The target is a DUF1330 domain-containing protein from Mycobacteriaceae. Its binding site combines a helical surface, neighbouring strands and loops, and the binder is a nanobody.

Target sequence: MTTLEPATLERFVAADPDGPVVMLNLLRFVPGGADKYMQYIQQFNSTGVGERYGVTIVYAGVGDPPVVTTGGPDWDMVVVVSYPSRKHFVQMINDPDYRRFENLRTEALAATILQPTRPMQ

Starting nanobody: DVQLVESGGGLVQAGGSLRLSCAASGFTFSRADMYWGRQAPGKGREWVSFISSNGRLTAYASSVKGRFTISRDNAKNTLYLQMNNLKPEDTALYYCAKPPEYSLDPKYASWGQGTQVTVSS

Modelled complex:
């Protein structure tokens, strides 16, 4: 997951160029990865990149043992994040301040899904 | 009202140990993620440790990893920080914090008043 393909980003933006996007983050950490993810959050907060691009945390939750699983990973955290547009997301991930600490997220994760959604209705 | 009252600070020799406590009230402690932060003289606030509401996820700043242990007792509404092998650079005002619901951003956290830890050489 560590590198987004340029063509994937182009399709992502083109699918809904002007509307808000809500990103589902499913996170499973490597051993010691929670430390790195907390460092990532601290850098995200201290640099102000979230405020710069209008990022809003809609929901954040820590995983309990799953009630039903059929061989998928147990998720350590679920974070739901709103962006004003897909372009704002792309601008954020390309921001020099963000790029300095982006690897803290990548190195923290054993498995992840970053799933764009559109609000229903 | 969120109430967080820290205790257990004091003066200790380098290499020594202290155990900090944080008594919590005014919210459902068992549903809250909690963290410890500190502020050294002339420095900004830094996070120290995090523990999820269910206790399954813990994280530590690199400066304290292996020396400090965060824990919680949800039945007693109490957060703990066991600090071992203390160093002069650990000297700081230590406070516990409750982030807002669905957030890990310490900027919006409710903070306790803090307990002073002073480590002499």
């Amino acid at each position: 997951m560590t590198t987004l393909e340029p063509a994937t980003l182009e399709r992502f933006v083109a699918a809904d160029p002007d509307g808000p996007v809500v990103m589902l983050n499913l996170l499973r950490f490597v051993p010691g990865g929670a430390d790195k993810y907390m460092q990532y959050i601290q850098q995200f907060n201290s640099t102000g990149v979230g405020e710069r691009y209008g990022v809003t945390i809609v929901y954040a939750g820590v995983g309990d043992p799953p009630v039903v699983t059929t061989g998928g990973p147990d998720w350590d955290m679920v974070v739901v994040v709103s962006y004003p547009s897909r372009k704002h997301f792309v601008q954020m991930i390309n921001d020099p301040d963000y790029r300095r600490f982006e690897n803290l997220r990548t190195e923290a994760l054993a498995a992840t899904i970053l799933q764009p959604t559109r609000p229903m209705q | 009202d969120v109430q967080l009252v820290e205790s257990g600070g004091g003066l200790v020799q380098a290499g020594g140990s202290l155990r900090l406590s944080c008594a919590a009230s005014g919210f459902t402690f068992s549903r809250a993620d909690m963290y410890w932060g500190r502020q050294a003289p002339g420095k900004g606030r830094e996070w120290v440790s995090f523990i999820s509401s269910n206790g399954r996820l813990t994280a530590y700043a690199s400066s304290v990893k292996g020396r400090f242990t965060i824990s919680r007792d949800n039945a007693k509404n109490t957060l703990y920080l066991q600090m071992n092998n203390l160093k002069p650079e650990d000297t700081a005002l230590y406070y516990c914090a409750k982030p807002p619901e669905y957030s890990l951003d310490p900027k919006y956290a409710s903070w306790g008043q803090g307990t002073q830890v002073t480590v002499s050489s």

All structures and outcomes here are computed predictions, not measurements. Residues are numbered sequentially along each chain, without an antibody numbering scheme, and every substitution is in the binder.

## Mutant 1

What does Asp105→Phe + Ala109→Phe do in CDR3?

Prediction: The mutant outperforms the start in silico and is carried forward. Asp105 hydrogen-bonds to target Asn45, whereas Phe105 lies against target Phe44, Asn45 and Ile57. Phe109 makes no lasting contact. Covering nonpolar surface may help, but neither substitution can take the credit alone.

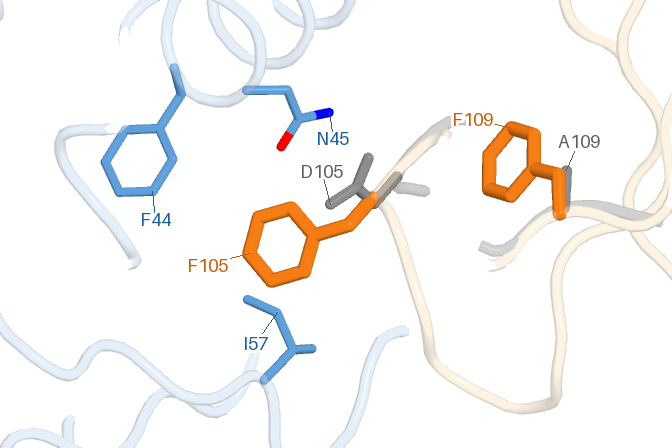
Asp105→Phe + Ala109→Phe, with old side chains gray, new ones orange, and target Phe44, Asn45 and Ile57 blue. Dashes in these pictures mark polar contacts in a single prediction; the description keeps to bonds found in a majority of the models.

## Mutant 2

How does Ala59→Leu + Tyr102→Phe + Phe105→Trp fare?

Prediction: It ranks far worse than mutant 1. Beforehand, binder Ala59 sits against target Ala34 and Met38, and binder Tyr102 against target Tyr59. Larger side chains at 59 or 105 may crowd the interface, but no reliable complex emerges to show this.

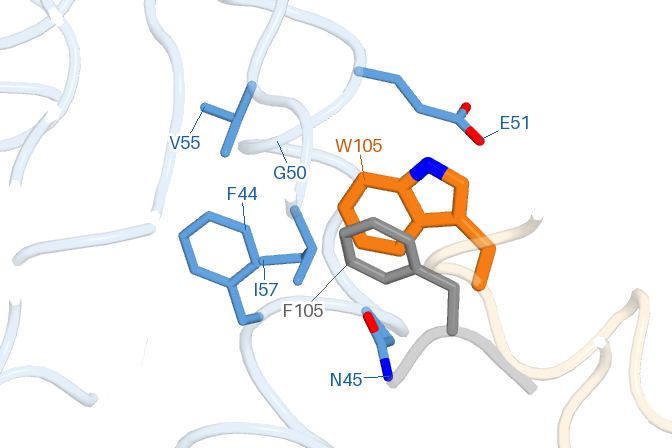
Phe105→Trp laid onto the earlier pose, with target Phe44, Asn45 and Ile57.

## Mutant 3

What follows from Ser52→Val + Ala59→Lys in CDR2?

Prediction: This pair is far inferior by the score, and its placement is uncertain. Both substitutions enlarge small interface residues, Ser52 beside target Val62 and Ala59 against the target helix. Space may be tight at either.

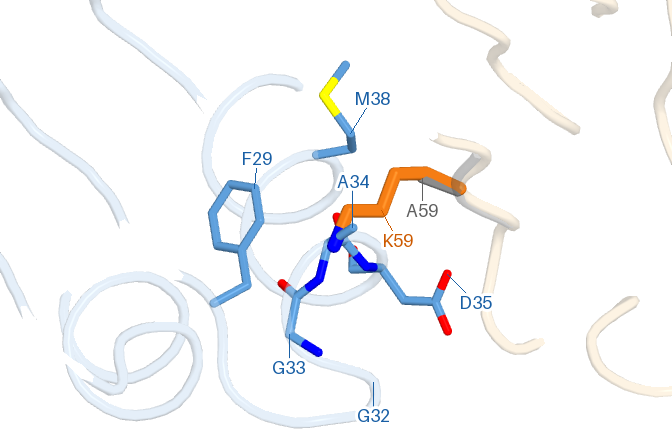
Ala59→Lys laid onto the earlier pose, with target Ala34, Asp35 and Met38.

## Mutant 4

What does Phe105→Asn do alone?

Prediction: It ranks about level with mutant 1, which stays. Asn105 keeps the contact with target Asn45 but gives up target Phe44 and Ile57, so the ring appears dispensable.

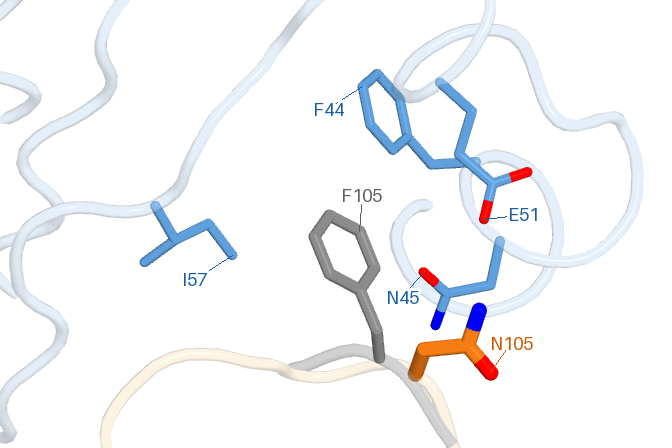
Phe105→Asn with target Phe44, Asn45, Glu51 and Ile57.

## Mutant 5

And Asp33→Asn + Phe105→Asp + Pro106→Leu?

Prediction: The ranking hardly moves, and mutant 1 stays. Asp105 brings its negative charge near target Glu51, while residue 106 shifts from target Asn45 to Gln42. Binder Asn54 regains a hydrogen bond to the target Gly63 backbone, so gains and losses may cancel.

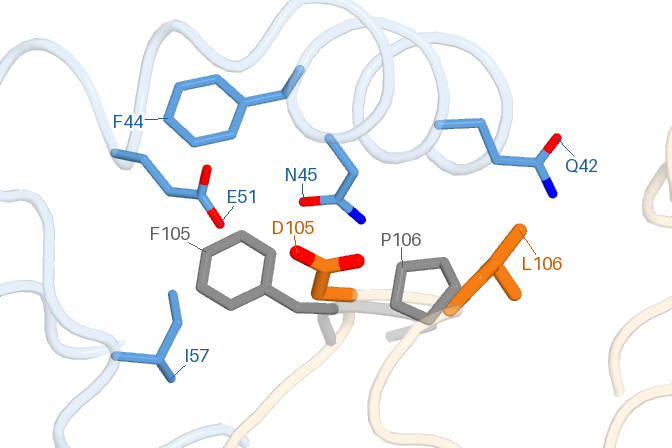
Phe105→Asp + Pro106→Leu with target Gln42, Asn45 and Glu51.

## Mutant 6

How does Leu57→Met in CDR2 compare?

Prediction: It is predicted to bind better and becomes the best design so far. Like leucine, methionine touches target Phe29, Ala34 and Val62, while binder Asn54 loses its hydrogen bond to target Asp64. The flexible chain may fit this nonpolar patch more easily, but the contacts do not explain the gain.

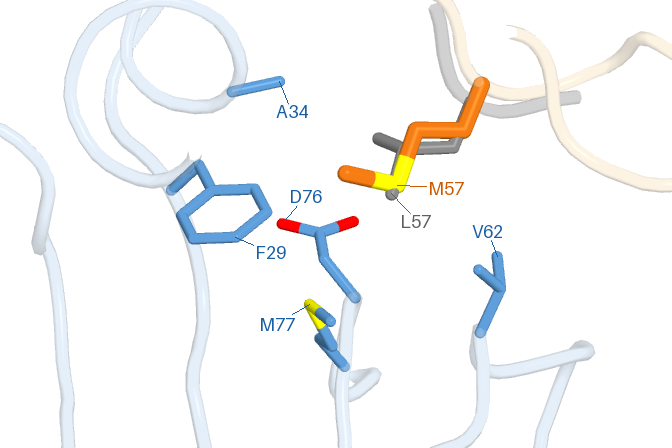
Leu57→Met with target Phe29, Ala34 and Val62.

## Mutant 7

What is the effect of Asp33→Asn in CDR1?

Prediction: It underperforms mutant 6 in silico. Asp33 has no persistent target contact, and Asn33 only grazes target Val62. A negative charge disappears, but the contacts leave the decline unexplained.

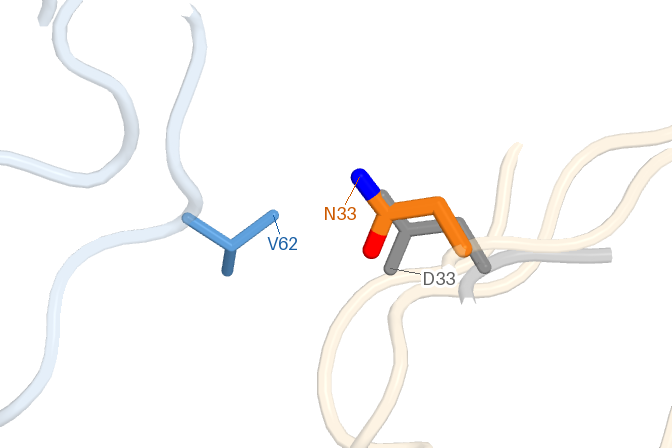
Asp33→Asn with target Val62.

## Mutant 8

What happens with Leu104→Phe in CDR3?

Prediction: It roughly ties with mutant 6 and is not adopted. The ring keeps target Ile41 and Ala60 but loses Met77, and the residue's backbone gains a hydrogen bond to target Asn45. Next door, binder Phe105 loses target Phe44, possibly offsetting any benefit.

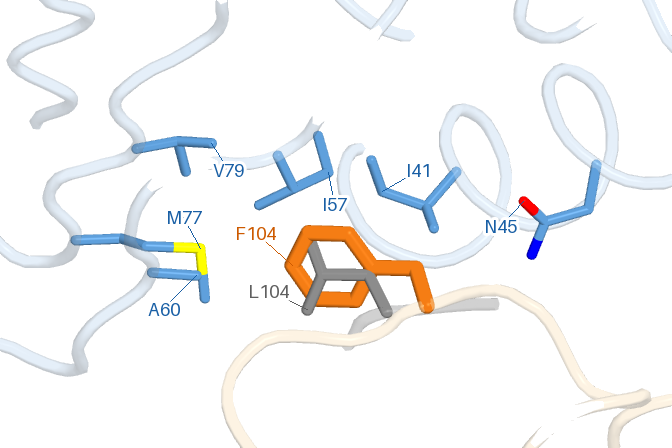
Leu104→Phe with target Ile41, Asn45, Ala60 and Met77.

## Mutant 9

Where does Pro106→Ala land?

Prediction: It ranks worse than mutant 6. A backbone hydrogen bond replaces proline's packing against target Asn45, and binder Leu104 loses target Ala60. Proline's rigidity may help shape the loop, although mutant 5 tolerates leucine here alongside other changes.

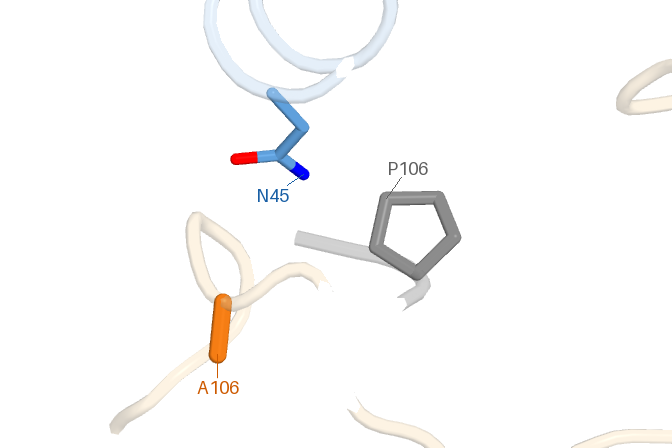
Pro106→Ala with target Asn45, the old binder laid onto the new pose.

## Mutant 10

What comes of Met57→Leu + Leu104→Phe + Phe105→Asn?

Prediction: Superior to mutant 6 by the score, this becomes the best design so far. Phe104 now reaches target Ile57 as well as Ile41, Ala60 and Met77, and its backbone hydrogen-bonds to target Asn45. Leu57 retains target Phe29, and binder Asn54 recovers its bonds to target Gly63 and Asp64. A smaller neighbour at 105 may let the ring settle into the hydrophobic patch, since neither CDR3 substitution helps alone.

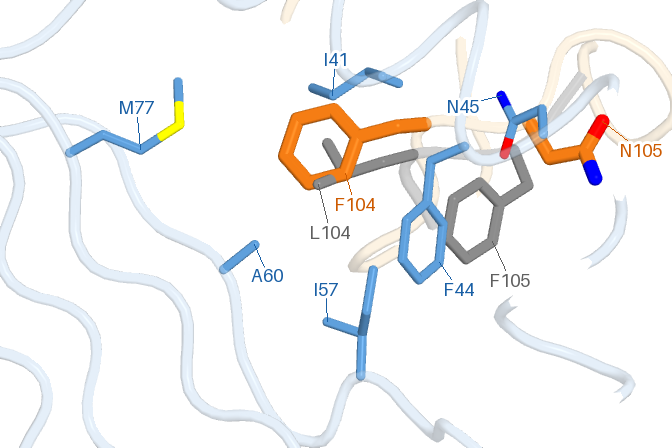
Leu104→Phe + Phe105→Asn with target Ile41, Asn45, Ile57, Ala60 and Met77.

## Mutant 11

How about Phe50→Met + Leu57→Ala + Phe104→Val?

Prediction: It is predicted to bind far worse than mutant 10, and cannot be placed reliably. The original side chains cover target Met38, Phe29 and the patch around Ile41, respectively. Shrinking them together probably removes too much hydrophobic contact.

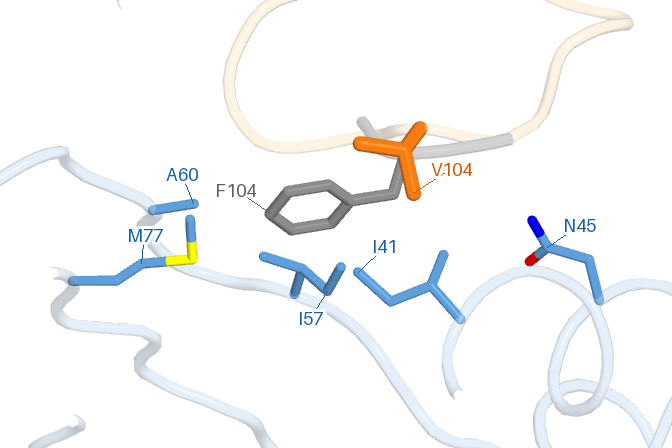
Phe104→Val laid onto the earlier pose, with target Ile41, Ile57, Ala60 and Met77.

## Mutant 12

What does Tyr35→Trp + Thr58→Val + Phe104→Tyr change?

Prediction: The mutant is inferior by the score. Binder positions 35 and 58 keep their contacts, but Tyr104 leaves target Ile57, Ala60 and Met77 and lies against target Met38 and Ile41. Its hydroxyl may suit the nonpolar patch poorly.

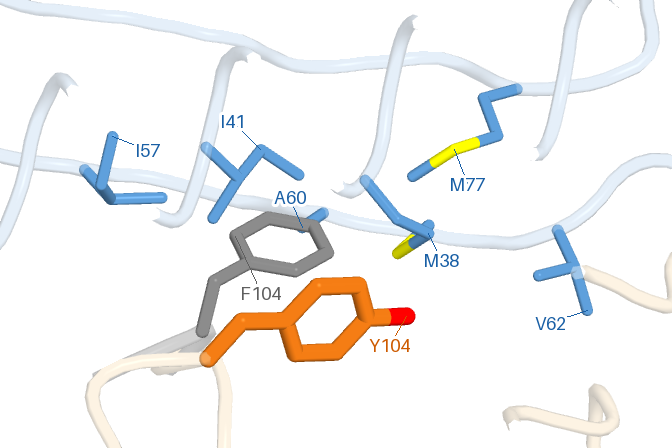
Phe104→Tyr with target Met38, Ile41, Ile57, Ala60 and Met77.

## Mutant 13

How does Ala32→Ser + Asp33→Asn + Asn105→Asp rank?

Prediction: It is comparable to mutant 10, which stays. The CDR1 positions still make little or no contact, and Asp105 touches target Asn45 as asparagine does.

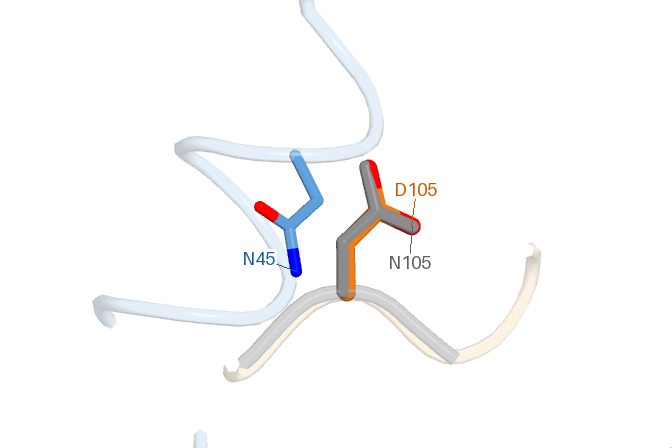
Asn105→Asp with target Asn45.

## Mutant 14

What results from Asp33→Thr + Phe104→Glu?

Prediction: It underperforms in silico by a wide margin, with no trustworthy structure. Glutamate would put a charge among the hydrophobic target residues around Phe104. That is a plausible cause, though Thr33 may contribute.

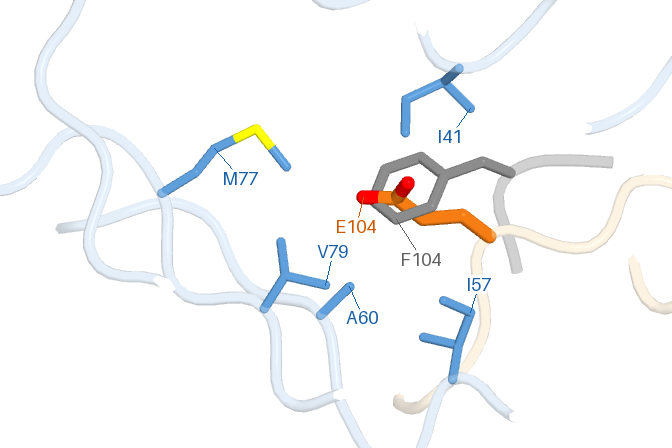
Phe104→Glu laid onto the earlier pose, with target Ile41, Ile57, Ala60 and Met77.

## Mutant 15

What about Asp33→Ser + Tyr35→Ile + Asn54→Pro?

Prediction: It ranks worse than mutant 10. Proline lacks the amide that bonds to target Gly63 and Asp64, and Ile35 no longer reaches target Met38. Binder Phe104 also loses target Ile57, Ala60 and Met77, suggesting that the disturbance spreads.

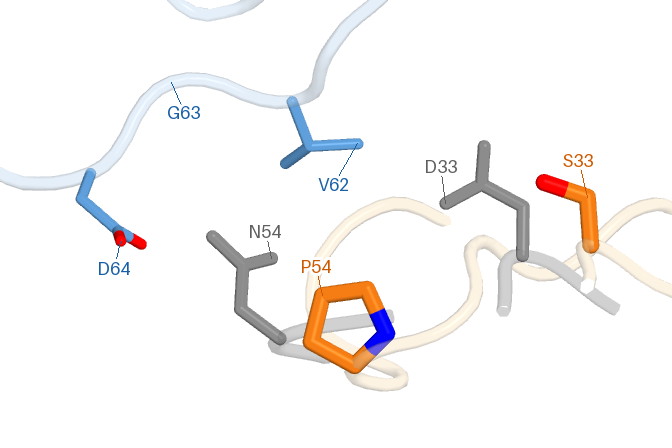
Asn54→Pro + Asp33→Ser with target Val62, Gly63 and Asp64.

## Mutant 16

How does Asp33→Phe + Phe104→Leu perform?

Prediction: Modelled binding is worse than for mutant 10. Phe33 gains target Gly61, Val62 and Met77, but Leu104 gives up target Ala60 and Met77. Binder Tyr102 leaves target Val58 and Tyr59, and binder Asn54 loses its bond to target Gly63. The new contacts apparently do not repay these losses.

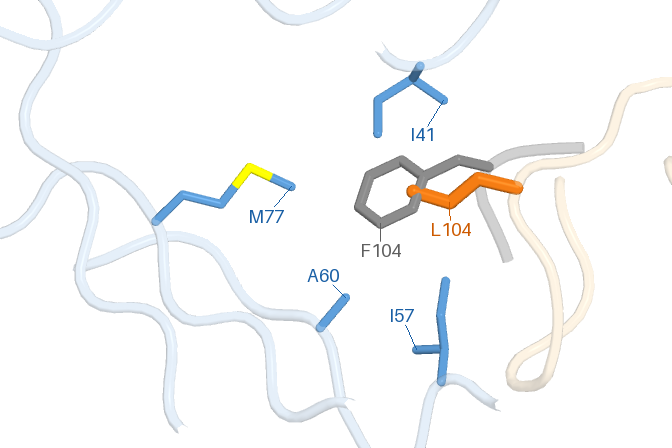
Phe104→Leu with target Ile41, Ile57, Ala60 and Met77.

## The resulting design

Mutant 10 is the best overall and ranks far better than the start, with a confidently predicted interface. Its net changes are Leu104→Phe + Asp105→Asn + Ala109→Phe.

Final nanobody: DVQLVESGGGLVQAGGSLRLSCAASGFTFSRADMYWGRQAPGKGREWVSFISSNGRLTAYASSVKGRFTISRDNAKNTLYLQMNNLKPEDTALYYCAKPPEYSFNPKYFSWGQGTQVTVSS

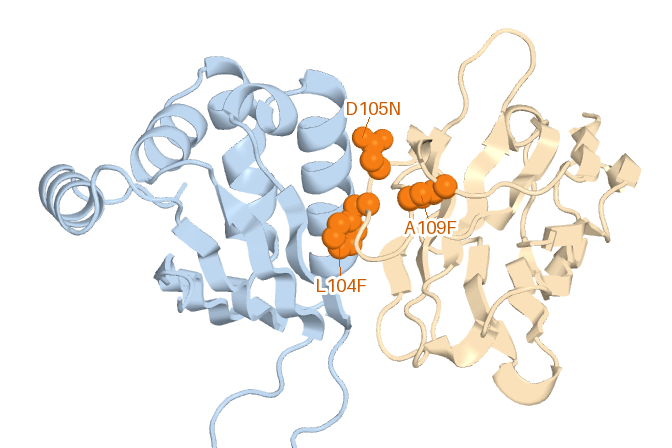
The final complex, with the target pale blue, the binder pale orange and side chains that differ from the start as orange spheres.

## What this target wants

The predictions favor phenylalanine at binder position 104, against target Ile41, Ile57, Ala60 and Met77, with a small polar neighbour at 105. Nearby, binder Tyr102 covers the target strand around Tyr59, and binder Lys107 forms a salt bridge with target Glu51.

The favored design also surrounds target Met38 with the binder's aromatic Tyr35, Trp47 and Phe50 and its small Ala59. It keeps binder Ser52 beside target Val62, leucine or methionine at 57 against target Phe29, and Asn54 hydrogen-bonded to the target loop. Binder Lys65 and the Tyr60 backbone engage target Asp35.

The predictions disfavor a charged, hydroxyl-bearing or small side chain at binder position 104, bulk at 59 and proline at 54, although each of these warnings comes from mutants with several substitutions.